Scientist: The target is bacterial single-stranded DNA-binding protein.

Target sequence: MNINQLVVAGRLTKDAENSQTQKGTSMSKFRLAVNDRRNDDTLFLNVLCFGKMAEALGPHLNKGLLVGVQGKLKIDDYEDKEGVKRTSVCVMADDISLGPKNGDGASKSKSSESSDESVPF

Starting binder: SEDDEDEDELITLKIMKKFLEEMLEEAEAKLASGSDDESTEELAEELAEVIELLAEMIEQYEKKRAAKKS

Colleague: All structures and binding effects here are model predictions, not experimental findings.

Scientist: What do L13->K and M16->E do in the binder's first helix?

Colleague: They are predicted to weaken binding greatly. L13 lies against target K29, and M16 against target K29, N46 and L48; the variant has no reliable placement. Charging two nonpolar side chains probably spoils that packing, though their effects can't be separated.

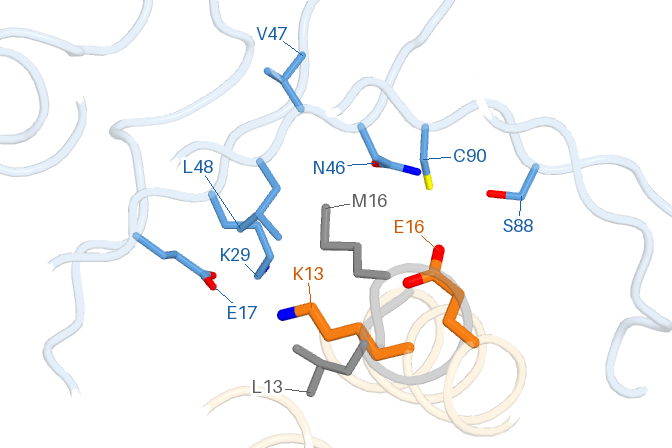
M16->E and L13->K are overlaid on the earlier pose near target K29, N46 and L48, with old side chains gray, new ones orange and target residues blue. Dashes in these pictures mark polar contacts in a single prediction; only those that persist from model to model count as bonds in the text.

Scientist: How about F19->W with E46->V?

Colleague: That pair is predicted to be tolerated, without improving on the baseline. Binder W19 keeps the phenylalanine's contacts with target K72, L73, K74, C90 and M92 and adds V91, so a larger ring seems to fit. On the second helix, V46 touches target F50 as the glutamate does.

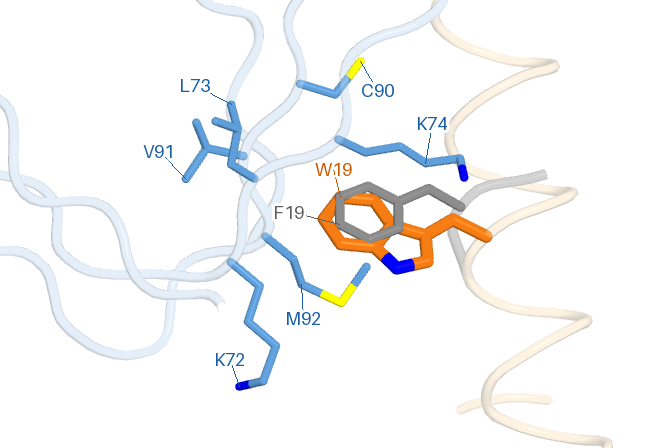
F19->W is shown with target K72, L73, K74, C90, V91 and M92.

Scientist: And K18->M with E56->L?

Colleague: The variant is predicted to bind about as tightly as the baseline. Binder position 18 loses its salt bridge to target D76, and position 56 its faint contact with target Q22. Neither interaction looks essential.

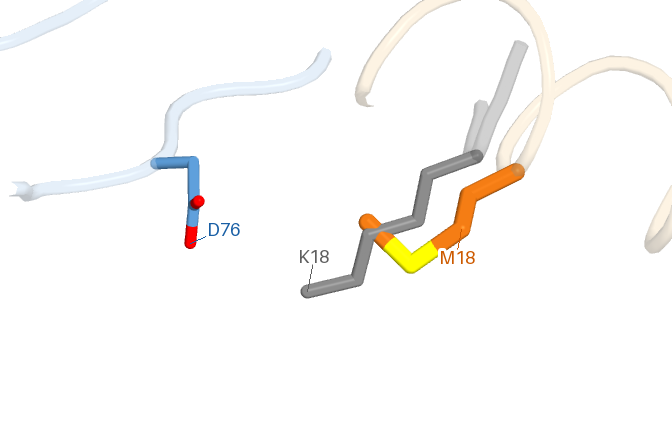
K18->M is shown with target D76.

Scientist: What happens with D4->L and M16->W?

Colleague: Predicted binding hardly changes. Binder L4 gains contact with target D80, while W16 keeps the methionine's partners and extends to target V47, C90 and M92. Losses elsewhere, including binder L20's contact with target L48, may offset the extra packing.

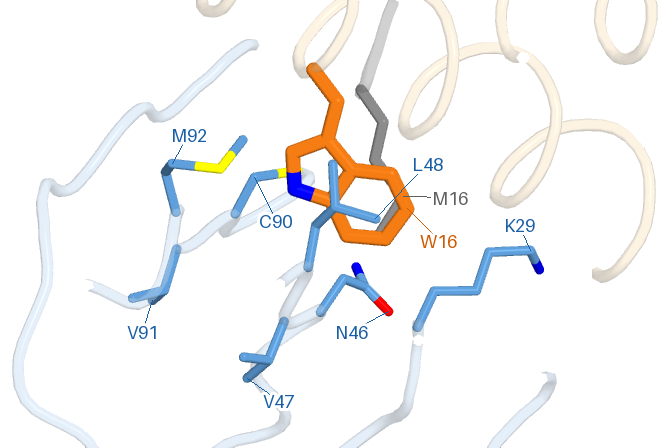
M16->W is shown among target K29, N46, V47, L48, C90 and M92.

Scientist: What about D4->G and E49->P?

Colleague: This is a poorer predicted binder. Neither aspartate nor glycine at binder position 4 holds a steady contact. Binder E49, however, hydrogen-bonds to target T21 and T25 and rests against K23, whereas proline only touches T21. The lost bonds may matter, as may proline's tendency to disrupt helices.

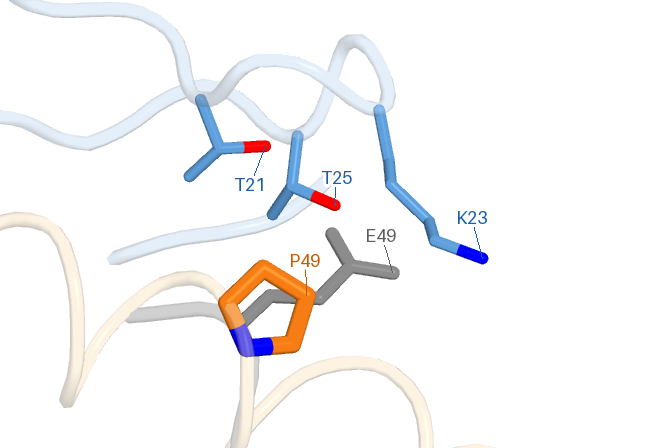
E49->P is shown with target T21, K23 and T25.

Scientist: Suppose the mutations are D4->N and L43->I.

Colleague: They are predicted to be tolerated, with no real gain. Binder position 4 still has no lasting partner, and I43 gives up the leucine's contact with target F50, which appears dispensable.

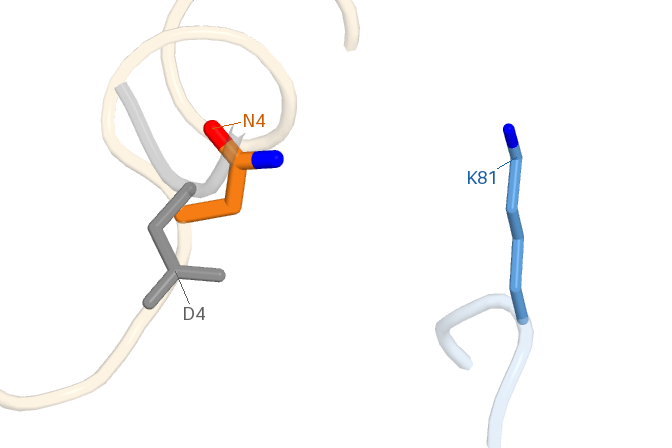
D4->N is shown with target K81.

Scientist: How do L53->K and M57->T fare in the second helix?

Colleague: The complex is predicted to be about as stable as before. Binder K53 still lies against target T21 and M27, plausibly using its hydrocarbon stem in place of leucine. The shorter T57 no longer reaches target M27.

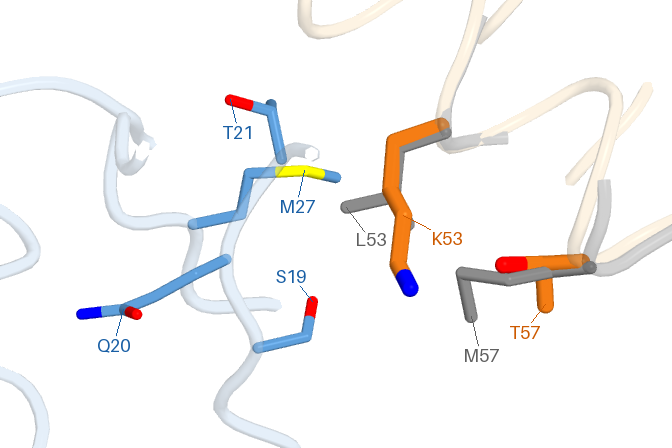
L53->K and M57->T are shown with target S19, Q20, T21 and M27.

Scientist: What of E49->A with V50->Y?

Colleague: Together they are predicted to destabilize the complex severely, leaving no dependable pose. Alanine can't form binder E49's hydrogen bonds, and tyrosine may be too bulky where binder V50 fits against target M27 and F50.

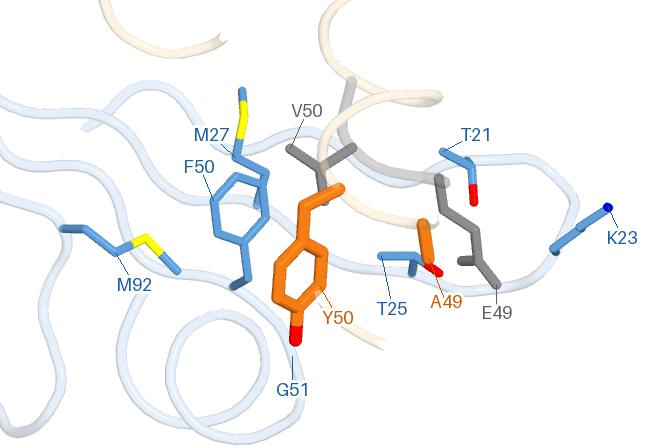
V50->Y and E49->A are shown with target T21, K23, T25, M27 and F50.

Scientist: And V50->Y with E49->H instead?

Colleague: That is also a far poorer predicted binder, with no trustworthy placement. Histidine can hydrogen-bond, but offers no rescue here. Both variants remove binder E49 and introduce Y50, so either change could be responsible.

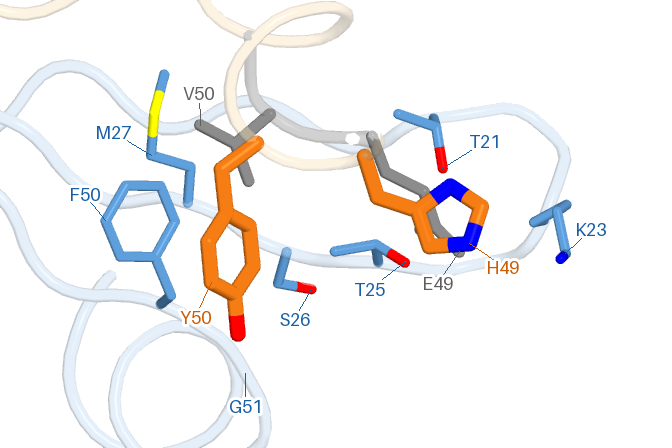
V50->Y and E49->H are shown with target T21, K23, T25, M27 and F50.

Scientist: Back in the first helix, what do D8->R and L20->A do?

Colleague: They are predicted to strengthen binding, and this variant becomes the baseline. The local contacts don't explain why: binder R8, replacing an aspartate with no steady partner, approaches the like-charged target R31, and A20 only grazes target M92 where leucine packs against L48 and M92. Elsewhere, binder D3 gains a salt bridge to target K81, while binder E7 and K18 meet target D80 and K74, respectively. The helix may be settling differently.

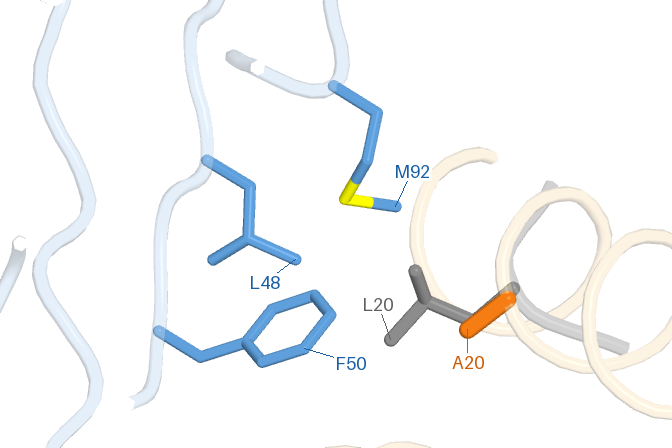
L20->A is shown with target L48, F50 and M92.

Scientist: On that baseline, what about I15->T and Q60->Y?

Colleague: The variant is predicted to bind more tightly, so both mutations carry forward. Binder I15 touches target D76 and C90; threonine keeps D76 and hydrogen-bonds to target S88. Binder M16 picks up C90, though binder D3 and E7 lose their recent contacts. A small hydroxyl group plausibly suits this polar spot, but binder position 60, despite having no steady contact before or after, could contribute too.

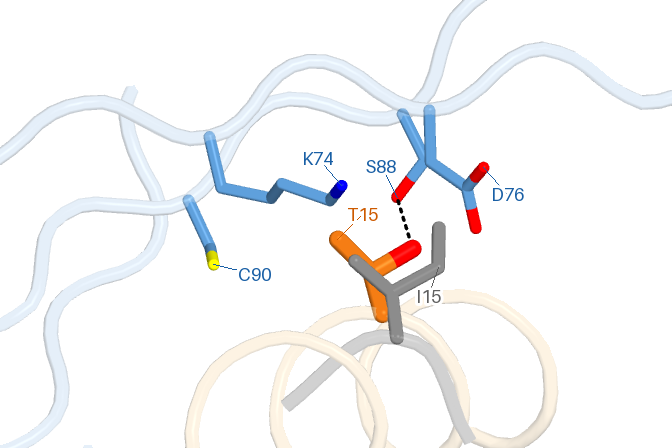
I15->T is shown with target K74, D76, S88 and C90.

Scientist: What follows from L47->H and L53->H?

Colleague: They are predicted to weaken binding. Binder H47 still touches target F50, and H53 keeps target T21 and M27 while adding a hydrogen bond to S19. Binder L43, though, loses target F50. Since lysine is tolerated at 53, I suspect the polar ring at 47 is a worse partner for phenylalanine than leucine is.

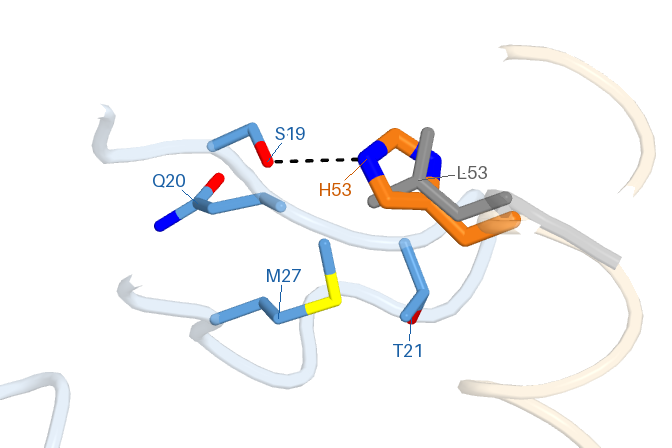
L53->H is shown with target S19, Q20, T21 and M27.

Scientist: How about F19->Y with L54->R?

Colleague: That combination is predicted to be highly damaging, and no convincing pose emerges. It adds a hydroxyl to the binder ring lying on target K72, L73, K74 and M92, and puts a charge where binder L54 meets target M27. Either could upset nonpolar packing.

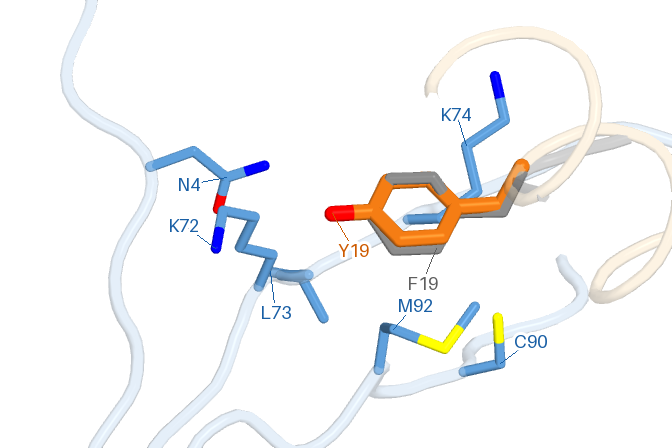
F19->Y is overlaid on the earlier pose with target K72, L73, K74 and M92.

Scientist: What if M16->W comes with K18->E?

Colleague: The variant is predicted to bind more weakly. Binder W16 trades target C90 for V47, and binder T15 loses its hydrogen bond to target S88. Binder E18 escapes the like charge of target K74, but faces the acidic D76 where lysine forms a salt bridge. That repulsion is a plausible cause, although the tryptophan tolerated earlier may fit this baseline less well.

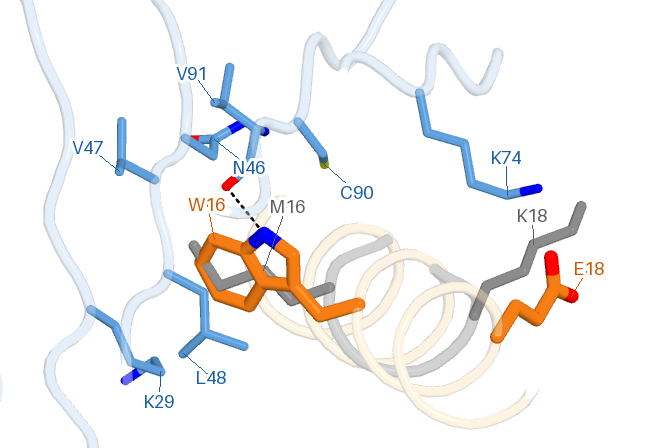
M16->W and K18->E are shown with target K29, N46, V47, L48, K74 and C90.

Scientist: And E46->D with E49->L?

Colleague: They are predicted to destabilize the complex. Binder D46 retains target T25 and F50 and gains a hydrogen bond to T25. Binder L49 still rests on target T21 and K23, but can't hydrogen-bond to the threonines. Packing alone apparently doesn't replace the glutamate.

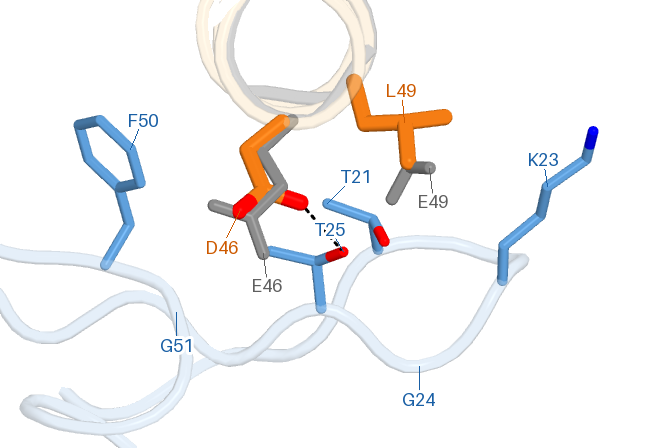
E49->L and E46->D are shown with target T21, K23, T25 and F50.

Scientist: What does F19->Y do alongside E22->D?

Colleague: The result is a much poorer predicted binder. Binder Y19 hydrogen-bonds to the backbone of target K72 but loses L73, while binder D22 preserves the salt bridge to target K74. Both tyrosine variants fare badly and tryptophan is tolerated, which points to the hydroxyl rather than size, though tyrosine never appears alone.

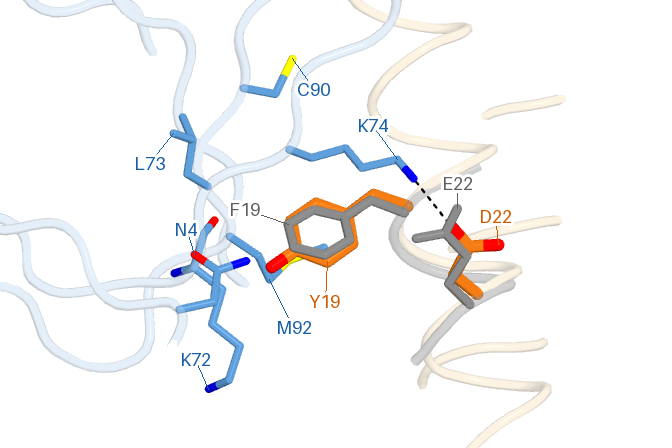
F19->Y and E22->D are shown with target K72, L73, K74 and M92.

Scientist: What about I11->V and M16->F?

Colleague: Predicted binding is essentially unchanged, so the baseline stays. Binder V11 keeps target Y78, and F16 adds target V47, V91 and M92 to the methionine's contacts. Losing the bonds from binder T15 and K18 to target S88 and D76 may cancel any benefit.

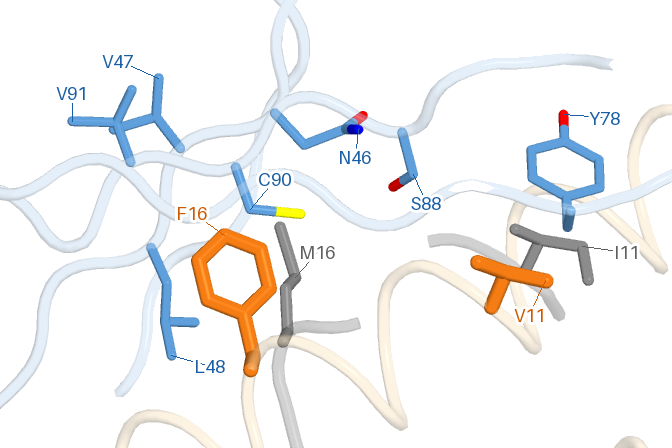
M16->F and I11->V are shown with target N46, V47, L48, Y78, C90 and V91.

Scientist: And E46->Y with E49->R?

Colleague: These are predicted to weaken binding sharply, with no reliable pose. Tyrosine adds bulk where binder E46 meets target T25 and F50. Arginine replaces binder E49, the partner of target T21 and T25, with a positive charge that target K23 may repel.

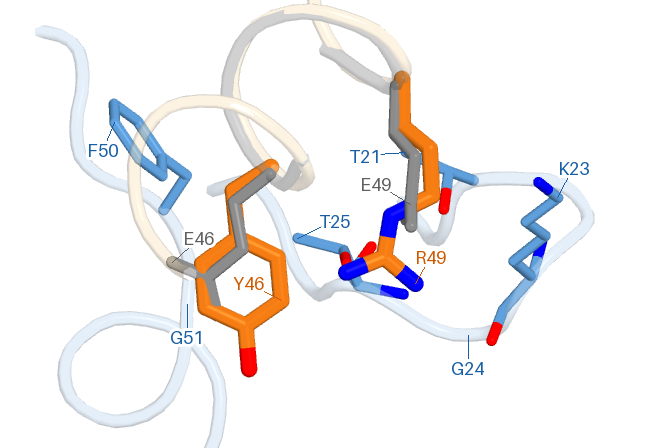
E49->R and E46->Y are overlaid on the earlier pose with target T21, K23, T25 and F50.

Scientist: Which design is best overall?

Colleague: The one carrying D8->R, I15->T, L20->A and Q60->Y. It is a far better predicted binder than the start, with a confidently modelled interface.

Final binder: SEDDEDERELITLKTMKKFAEEMLEEAEAKLASGSDDESTEELAEELAEVIELLAEMIEYYEKKRAAKKS

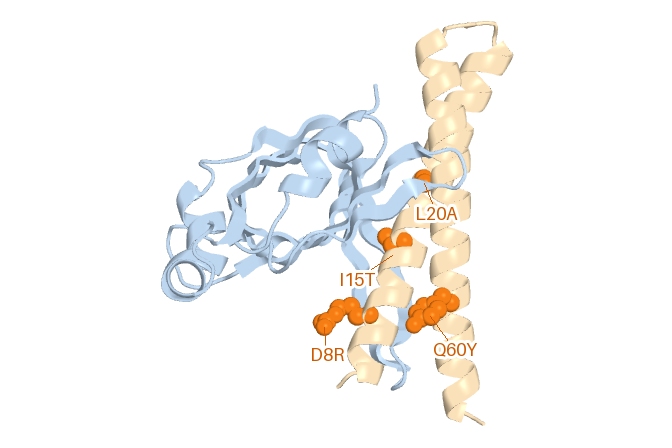
The final complex is shown with the target pale blue, the binder pale orange and side chains that differ from the start as orange spheres.

Scientist: So what does this target want from a binder?

Colleague: The predictions favor two helices laying nonpolar side chains on its strands, with a few well-placed polar groups. Because the mutations come in pairs, individual preferences remain inferences.

On the binder's first helix, they favor leucine at 13 against target K29, methionine or an aromatic at 16 near target L48, and phenylalanine or tryptophan at 19 between target K74 and M92. Threonine at 15 can bond to target S88, and alanine suffices at 20. On the second, they favor glutamate at 49 for target T21 and T25, since every variant replacing it fares worse, with leucine at 47, valine at 50 and leucine at 54 covering target F50 and M27. Binder positions 4, 43, 56 and 57 look more forgiving.

They disfavor charges at binder positions 13, 16 and 54, an acid at 18, histidine at 47, and tyrosine at 19 or 50. Extra contacts alone don't reliably improve predicted binding.